Biochemist: The target is a bacterial nucleotidyltransferase domain-containing protein, and the site mixes acidic and basic side chains with hydrophobic patches and loop backbone. How does an antibody Fv satisfy all of those at once?

The target sequence is: MRFGLSETEYEFITETIVKPLAAHGATVWCFGSRARGNNLRFSDLDLMVDAPADLQSQLDELAEQLVESNFPYKVDVVQLRNFAKAYLENFYRERVLWDSGLKSEKSQP

The starting Fv, numbered sequentially along each chain, is: VH: QVQLVQSGAELKKPGSSVKVSCKASGYTFIDYDMNWVKQAPGQGLEWIGRINTYLGTAHYNQDFKDKATLTVDKSTNTAYMELSSLRSEDTAVYYCARIRLHALDDWGQGTLVTVSS VL: DIQMTQSPSTLSASVGDRVTITCKASENIDDHLSWYQQKPGKAPKLLIYGADILHTGVPSRFSGSGSGTDFTLTISSLQPDDFATYYCGQFLNYTGTFGQGTKVEVK

Predicted starting complex, target first:
């Protein structure tokens, strides 16, 4: 189980959050207990977004989609550009890339 | 132990091109973007650009947008910078540097590119 | 485009002196400033990130302060190994800018 999620749960997050954000040039990272592999059954899913532009409006729309879904856990999505420096070292130590298998055609030279 | 090992010095003629390599080891390559920095003789540091090593997408200092092209090869953990249409003012030491914690925490040893007629 | 202005450009000092170098950003960068040391013929190395956090292995005589647009690097008691050129830099939001550098040399 990747990040302590079922295959269906993992695919839902990949299609709903990770792939749409990758279209904006973003990489998505899991952090917290689900990245460490010591999560409880109902632990939050903590996601970090690293992108060249401020994606807050896109994240707000995705948050509404999550509220309307039946996804069983809280999903906290934050942007690296806004992340407090006091937590950066710990984030970099524990983070795991959410590899959606995307090969961006626009990333080729 | 993080290491960034760059390709050797280059002597080039004006109008030619050069491709500098930066091979990473000691860490997971796709987890960190790679930056490139220019230092002309006796001058300060000038940021060229940054490449997302997972997506392969590059972002450039406007001054280098038509000069430099950044690429990566994930299978060899290597970042590349190509400089085109070389002129004498492109003579410099070029560094690759990993970004972590919003800072360039590890640097390659530098590659001297000399452009002379 | 963010400009970074260092002061002074050159500083003459003796071993044991307290050395202060300043860096001004043309717009607010919060605490996203880093300091680098470079010796002739060598690559730069990171000293401080997040304006005031010491990078691993950097001697405690180095310190940083500031936020917003005004930042300071301080060497509390200059050592022979500290004669070098110092740069400030910022790399937030897929940008990158260095200050022009401050050379610290023997008085």
């Amino acid at each position: 189980m990747r990040f302590g999620l079922s295959e269906t749960e993992y695919e839902f997050i990949t299609e709903t959050i990770v792939k749409p954000l990758a279209a904006h040039g973003a990489t998505v990272w899991c952090f917290g207990s689900r990245a460490r592999g010591n999560n409880l059954r109902f632990s939050d899913l903590d996601l970090m977004v690293d992108a060249p532009a401020d994606l807050q409006s896109q994240l707000d729309e995705l948050a509404e989609q999550l509220v309307e879904s039946n996804f069983p856990y809280k999903v906290d999505v934050v942007q690296l550009r806004n992340f407090a420096k006091a937590y950066l070292e710990n984030f970099y130590r524990e983070r795991v890339l959410w590899d959606s298998g995307l090969k961006s055609e626009k990333s080729q030279p | 132990q993080v290491q960034l090992v760059q390709s050797g010095a280059e002597l080039k003629k004006p109008g030619s091109s050069v491709k500098v390599s930066c091979k990473a080891s000691g860490y997971t390559f796709i987890d960190y973007d790679m930056n490139w920095v220019k230092q002309a003789p006796g001058q300060g540091l000038e940021w060229i650009g940054r490449i997302n090593t997972y997506l392969g997408t590059a972002h450039y200092n406007q001054d280098f947008k038509d000069k430099a092209t950044l690429t990566v090869d994930k299978s060899t953990n290597t970042a590349y910078m190509e400089l085109s249409s070389l002129r004498s003012e492109d003579t410099a030491v070029y560094y690759c540097a990993r970004i972590r914690l919003h800072a360039l925490d590890d640097w390659g040893q530098g590659t001297l590119v000399t452009v002379s007629s | 485009d963010i400009q970074m202005t260092q002061s002074p450009s050159t500083l003459s000092a003796s071993v044991g002196d307290r050395v202060t170098i300043t860096c001004k950003a043309s717009e607010n960068i919060d605490d996203h400033l880093s300091w680098y040391q470079q010796k002739p013929g060598k690559a730069p190395k990171l000293l401080i990130y997040g304006a005031d956090i010491l990078h691993t292995g950097v001697p405690s005589r180095f310190s940083g302060s500031g936020s917003g647009t005004d930042f300071t690097l301080t060497i509390s008691s200059l050592q022979p190994d500290d004669f070098a050129t110092y740069y400030c830099g910022q790399f937030l939001n897929y940008t990158g800018t260095f200050g022009q550098g401050t050379k610290v040399e023997v008085k």

Structural biologist: We can ask that one mutation at a time. Every structure and outcome here is a computational prediction about the interface, and none is measured.

Biochemist: VH Tyr54, in CDR-H2, rests against target Leu97 and Asp99 and hydrogen-bonds to Asp99 and the Ser100 backbone. Should I prioritize Y54W?

Structural biologist: There's no particular reason to; predicted binding is about the same. Tryptophan keeps the packing and reaches target Ser104, but loses both hydrogen bonds. Extra surface may offset the missing hydroxyl. Tyrosine stays.

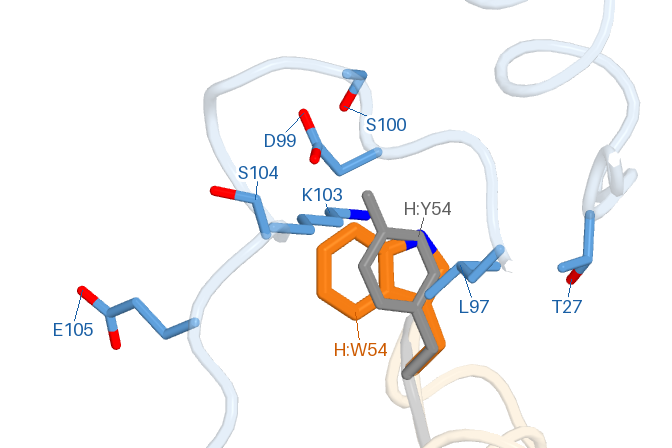
VH Y54W beside target Leu97, Asp99, Ser100 and Ser104, with the old side chain gray, the new one orange and the target blue. Only one of the repeated predictions is pictured each time, with dashes for its possible hydrogen bonds; the discussion ignores those that don't recur across predictions.

Biochemist: VL Ile53, in CDR-L2, lies against target Lys85. Would I53W be expected to raise or lower binding?

Structural biologist: Neither, most likely. The Fv docks differently, though, with the tryptophan against target Arg2, Glu7 and Ser104 through Lys106. That says little about what suits the Lys85 site, and isoleucine stays.

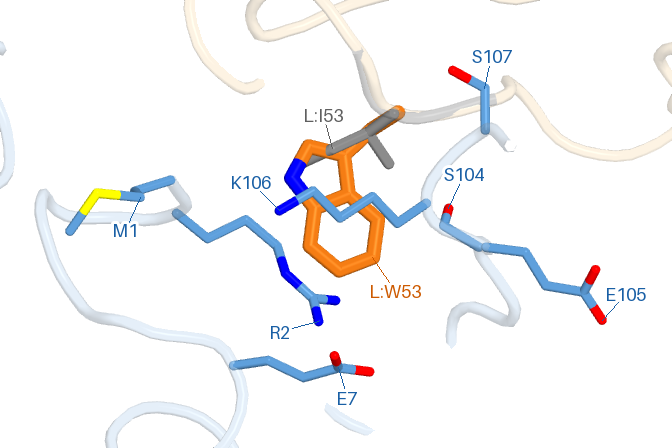
VL I53W with target Arg2, Glu7, Ser104, Glu105 and Lys106, the old binder overlaid on the new pose.

Biochemist: VL Leu92, in CDR-L3, has no consistent contact with the target. Gain, loss or no change from L92V?

Structural biologist: A predicted loss. Valine makes no regular contact either, yet the Fv shifts on the target. Direct contacts don't explain it; perhaps leucine helps shape the loop.

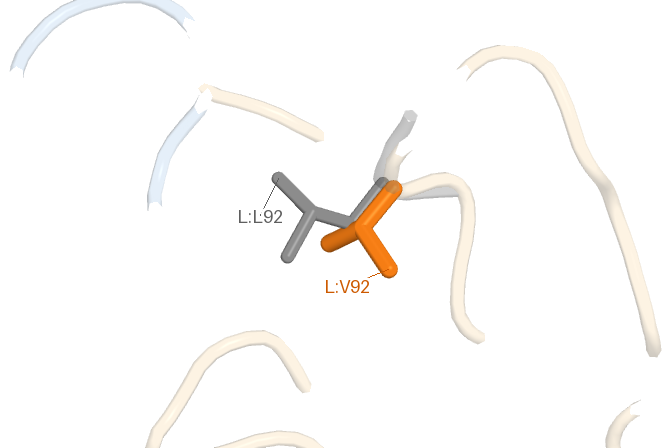
VL L92V, the old binder overlaid on the new pose, with no target residue close enough to draw.

Biochemist: VH Arg50, in CDR-H2, forms a salt bridge with target Asp50. Which way does predicted binding move with R50Y?

Structural biologist: Sharply downward. Tyrosine only grazes target Pro52, and the bridge is gone. VH Asp33 also sits near target Asp50 in the starting design, so the arginine may be easing repulsion between two acids.

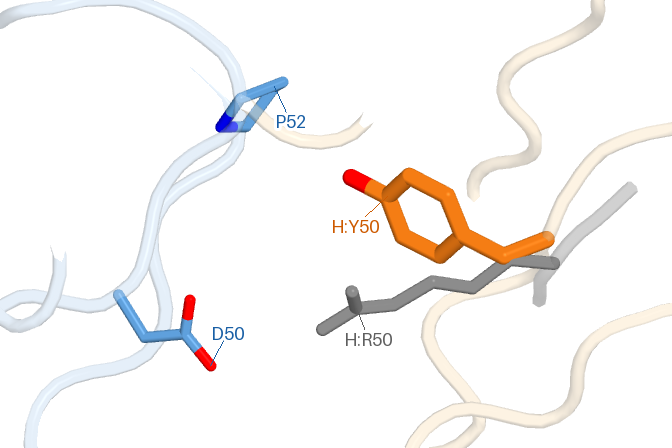
VH R50Y with target Asp50 and Pro52.

Biochemist: VH Leu55, also in CDR-H2, touches target Gly25, and its backbone hydrogen-bonds to Ser107. Is L55R one to prioritize?

Structural biologist: Yes, predicted binding rises. Arginine still touches Gly25 and, although the Ser107 bond goes, it hydrogen-bonds to the backbone of target Ala22 and Ala26. Carbonyls where a helix gives way to a loop plausibly suit a long, positively charged donor. This becomes the best design so far.

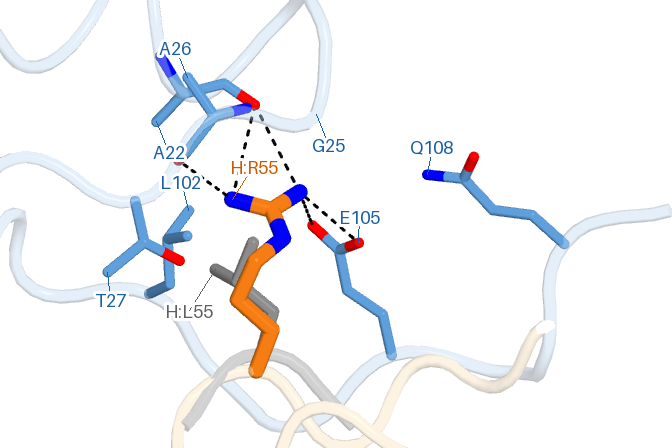
VH L55R with target Ala22, Gly25, Ala26 and Thr27.

Biochemist: With VH Arg55 in place, consider VH Arg100 in CDR-H3, which pairs with target Glu89 and lies against Tyr92. Is R100I predicted to raise or lower binding?

Structural biologist: Lower it greatly, most likely. The variant has no reliably predicted position on the target, so I can't describe new contacts. Isoleucine presumably lacks both the charge and the reach to serve those two helix residues.

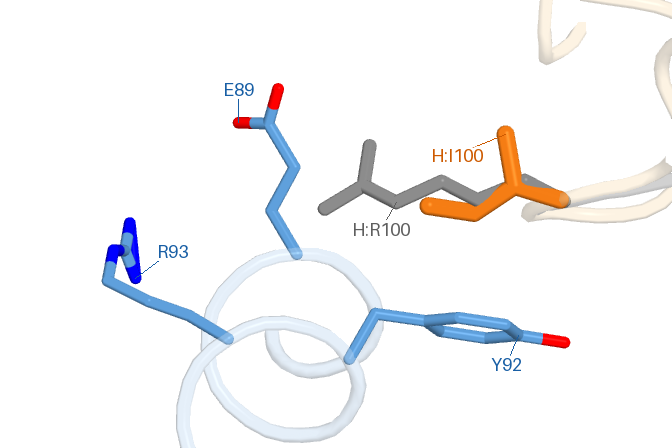
VH R100I with target Glu89, Tyr92 and Arg93.

Biochemist: VL Asp52, in CDR-L2, makes a salt bridge with target Lys85. Gain, loss or no change from D52Y?

Structural biologist: A large predicted loss. Tyrosine hydrogen-bonds to Lys85, but a neutral partner is probably a poor substitute for a carboxylate. A few contacts appear elsewhere, while VL Asn93 loses its bond to target Arg81 and VH His102 comes away from target Leu88.

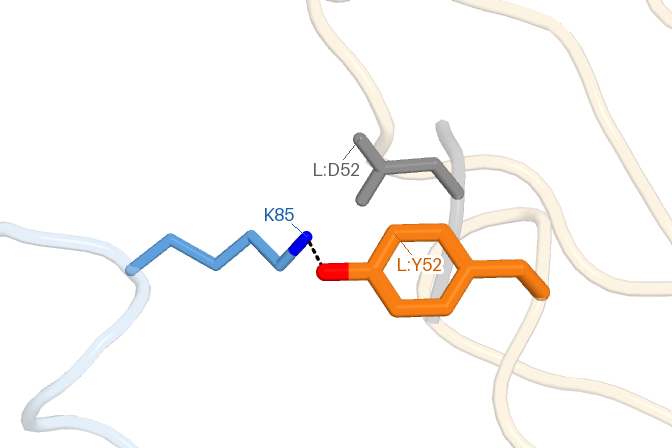
VL D52Y with target Lys85.

Biochemist: And in which direction does modelled binding go if that same bridging VL aspartate is mutated as D52W?

Structural biologist: Steeply downward, and the predicted complex no longer settles into a credible arrangement. As with tyrosine, the likely trouble is a bulky, uncharged ring where the lysine had a small counter-charge.

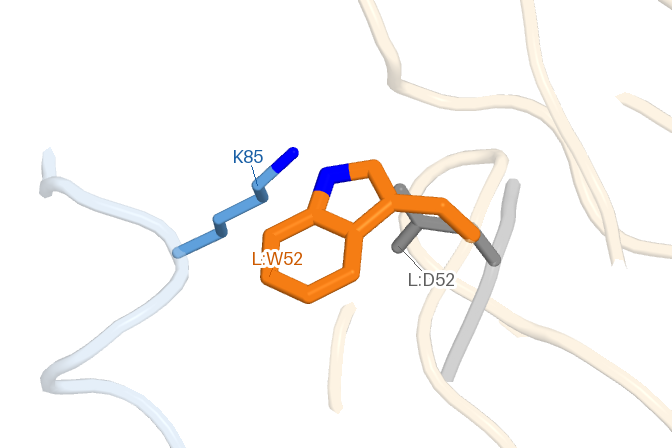
VL D52W with target Lys85.

Biochemist: In the best design so far, VH Tyr54 touches target Leu97 and hydrogen-bonds to Asp99 and Ser100. Should I prioritize Y54I?

Structural biologist: Not especially; computed binding hardly changes. Isoleucine keeps only the Leu97 contact. Some neighboring CDR-H2 contacts go, while VH His102 and VL His32 gain bonds to the target backbone. Taken with tryptophan, this suggests that covering Leu97 may be enough here. Tyrosine stays.

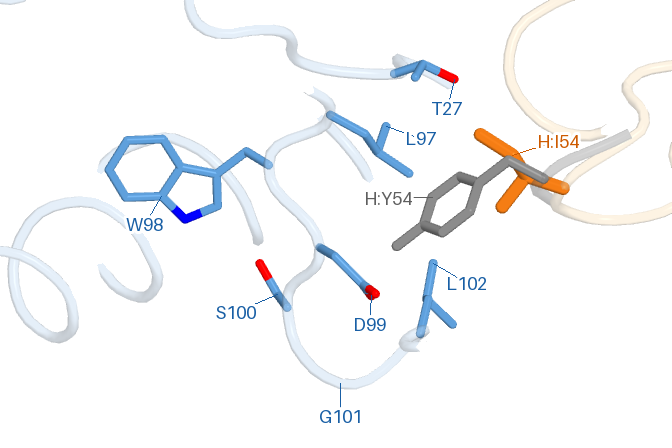
VH Y54I with target Leu97, Asp99 and Ser100.

Biochemist: VL Tyr49 is a framework residue that just brushes target Glu89. Would Y49S be expected to raise or lower binding?

Structural biologist: It is predicted to lower binding a great deal. Serine makes no lasting target contact, and VH His102 loses touch with target Leu88. So small a direct contact hardly explains the drop; the ring may support the neighboring CDR-H3.

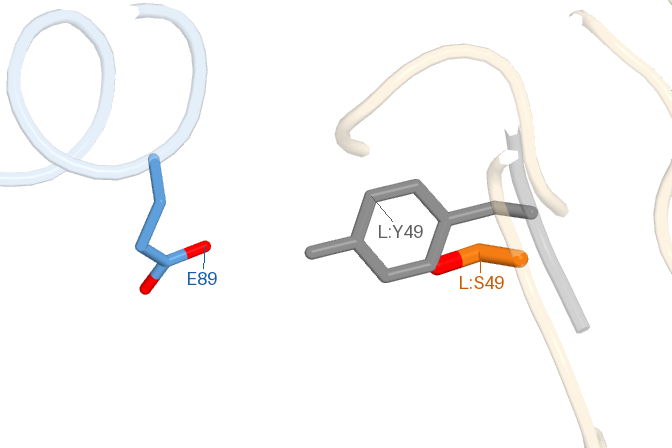
VL Y49S with target Glu89.

Biochemist: Back to VH Arg100, with its bridge to target Glu89 and its contact with Tyr92. Gain, loss or no change from R100L?

Structural biologist: A large predicted loss, with no trustworthy docking. Leucine fares like isoleucine despite branching differently, which points to the missing charge or length as the cause.

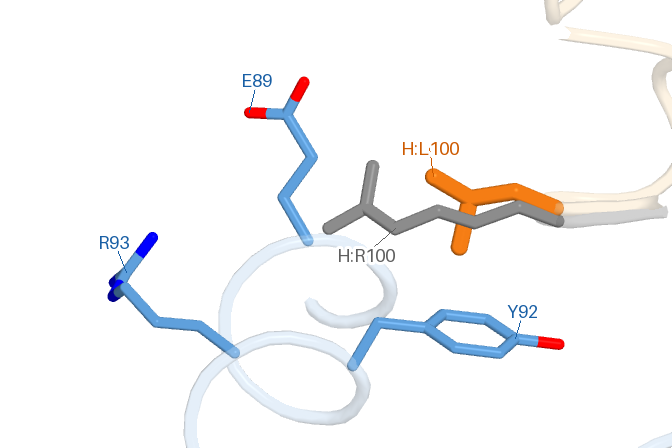
VH R100L with target Glu89, Tyr92 and Arg93.

Biochemist: VL Asn93, in CDR-L3, hydrogen-bonds to target Arg81. Which way does N93I move computed binding?

Structural biologist: Far downward, and where the Fv sits becomes uncertain. An isoleucine side chain cannot accept a hydrogen bond from arginine, and its branching may also strain the loop.

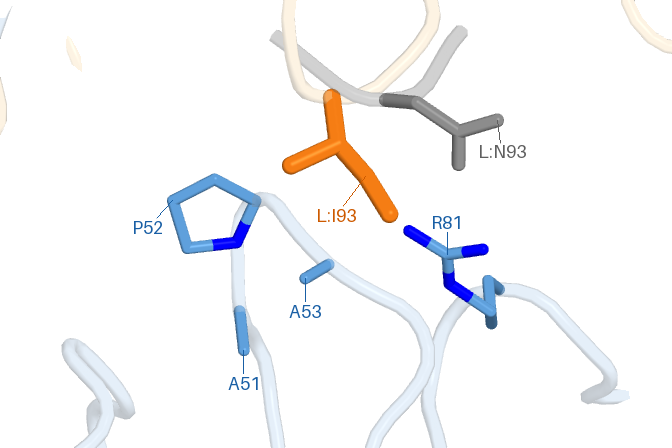
VL N93I overlaid on the earlier design's pose, with target Ala51, Pro52, Ala53 and Arg81.

Biochemist: Next door, VL Tyr94 hydrogen-bonds to target Asp50 and covers Asp50, Ala51 and Pro52. Should Y94V be a priority?

Structural biologist: No, predicted binding falls heavily, and no dependable binding mode emerges. Valine has neither the hydroxyl for the aspartate nor the broad ring for that stretch of chain. Either could matter, and this variant can't separate them.

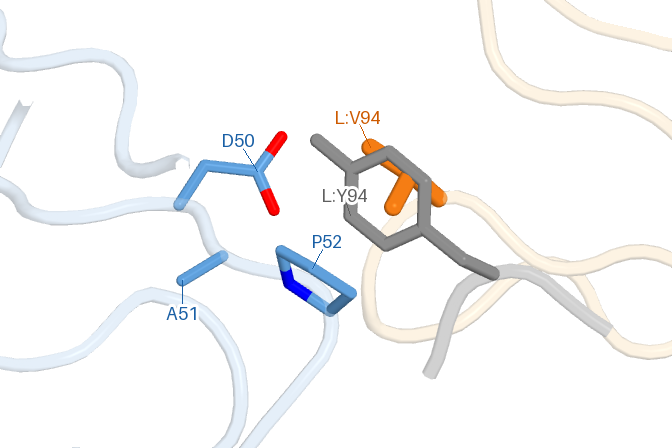
VL Y94V with target Asp50, Ala51 and Pro52.

Biochemist: Return to VL Asp52 and its salt bridge with target Lys85. Is D52E expected to raise or lower binding?

Structural biologist: Lower it, most likely, though by less than the aromatic residues do. Glutamate keeps the bridge, and VL Tyr49 even gains a hydrogen bond to target Glu89, so the contacts don't explain the decline. Perhaps charge does much of the work, while the shorter aspartate holds it in a better position.

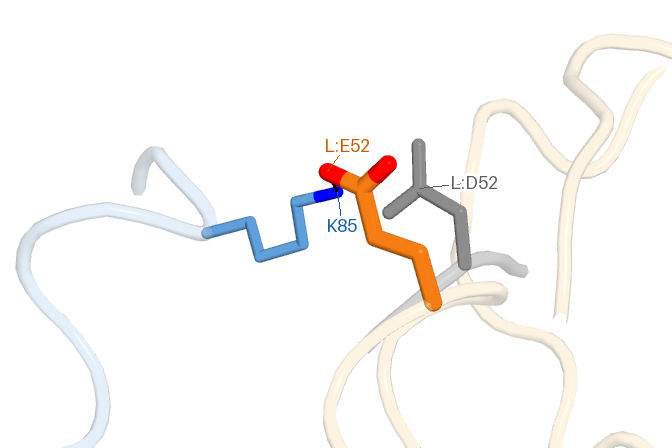
VL D52E with target Lys85.

Biochemist: VH Tyr32, in CDR-H1, sits against target Tyr92. Gain, loss or no change from Y32W?

Structural biologist: A large predicted loss, and the Fv can't be placed with any assurance. VH Arg100 and Leu101 also gather around target Tyr92, so there may be no room for the larger ring.

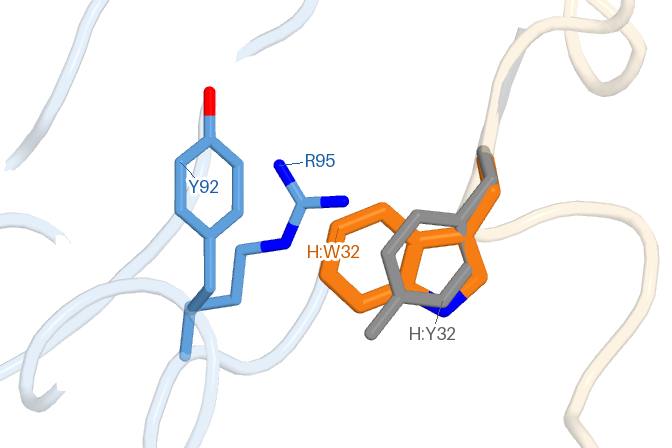
VH Y32W with target Tyr92 and Arg95.

Biochemist: VH Asp31, in the same loop, contacts target Trp29, and its backbone hydrogen-bonds to Arg95. Which direction does modelled binding take with D31E?

Structural biologist: Upward; predicted binding improves. Glutamate keeps both contacts, while VH His102 and VL His32 gain hydrogen bonds to the backbone of target Leu80 and Arg81, respectively. The longer chain may seat better against Trp29. Those distant bonds also appear with VH Y54I without a net gain, so the cause is uncertain. This is now the best design so far.

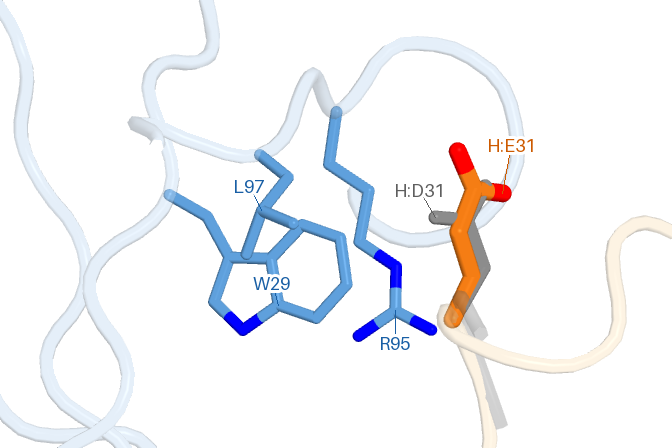
VH D31E with target Trp29, Arg95 and Leu97.

Biochemist: That design carries VH Arg55 and Glu31. Its VH Asn52, in CDR-H2, hydrogen-bonds to target Thr27. Should I prioritize N52V?

Structural biologist: Yes, binding is predicted to rise. Valine only skims Thr27, but VH Arg55 takes over as that threonine's partner, giving up its bond to target Ala22. VH Leu101 gains a backbone hydrogen bond to target Tyr92, and VL Tyr94 gains a bond to the target Asp50 backbone. Valine seems to help by letting other residues settle, and it joins the best design so far.

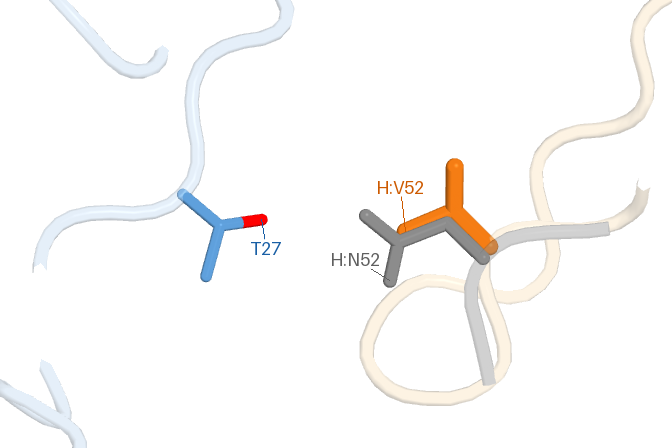
VH N52V with target Thr27.

Biochemist: VL Gly50, in CDR-L2, hydrogen-bonds through its backbone to target Lys85. Is G50Q predicted to raise or lower binding?

Structural biologist: Lower it, most likely. Glutamine keeps that bond and adds contact with Lys85. But despite some other new contacts, the salt bridge from VH Arg50 to target Asp50 goes, as do the bonds from VH Arg55 to target Thr27 and from VH Leu101 to target Tyr92. The added side chain may nudge the whole Fv out of register.

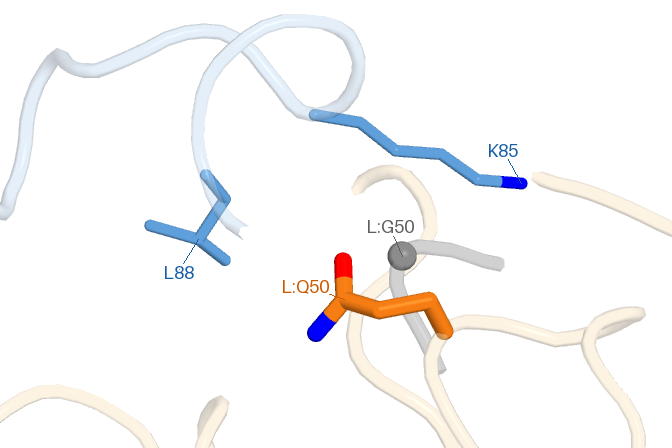
VL G50Q with target Lys85 and Leu88.

Biochemist: Which design comes out best overall?

Structural biologist: The one with VH L55R, D31E and N52V and an unchanged VL. It is predicted to bind far better than the starting design, and its interface is modelled with confidence.

Its sequence is: VH: QVQLVQSGAELKKPGSSVKVSCKASGYTFIEYDMNWVKQAPGQGLEWIGRIVTYRGTAHYNQDFKDKATLTVDKSTNTAYMELSSLRSEDTAVYYCARIRLHALDDWGQGTLVTVSS VL: DIQMTQSPSTLSASVGDRVTITCKASENIDDHLSWYQQKPGKAPKLLIYGADILHTGVPSRFSGSGSGTDFTLTISSLQPDDFATYYCGQFLNYTGTFGQGTKVEVK

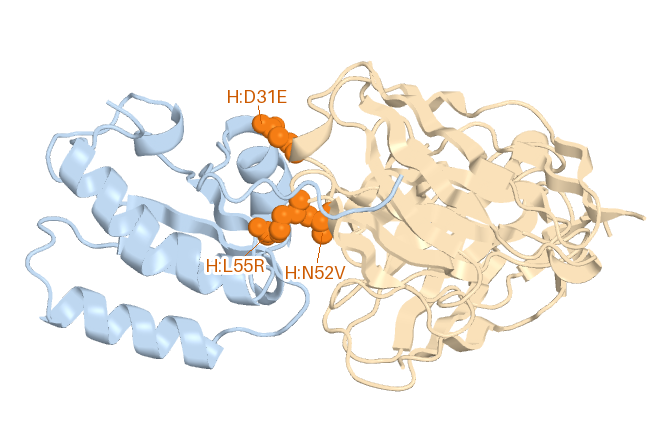
The whole final complex, with the target pale blue, the binder pale orange and the side chains that differ from the start as orange spheres.

Biochemist: So what does this target want from a binder?

Structural biologist: The predictions favor matched charges of the right length: VH Arg50 for target Asp50, VH Arg100 for target Glu89, and VL Asp52 for target Lys85. They favor VL Asn93 as a polar partner for target Arg81, and tyrosines at VL 94, over target Asp50 to Pro52, and at VH 32, against target Tyr92.

Along the target's Gly25 to Trp29 stretch, they favor a long hydrogen-bond donor at VH 55, a compact valine beside it at VH 52, and glutamate at VH 31. VH 54 is more forgiving, since all three side chains tried there cover target Leu97 about equally well overall.

They argue against trading those charged and polar anchors for hydrophobic or aromatic residues, and against adding bulk at VH 32, VL 50 or VL 52. They also favor leaving VL Tyr49 and Leu92 alone, even though these make little or no contact with the target.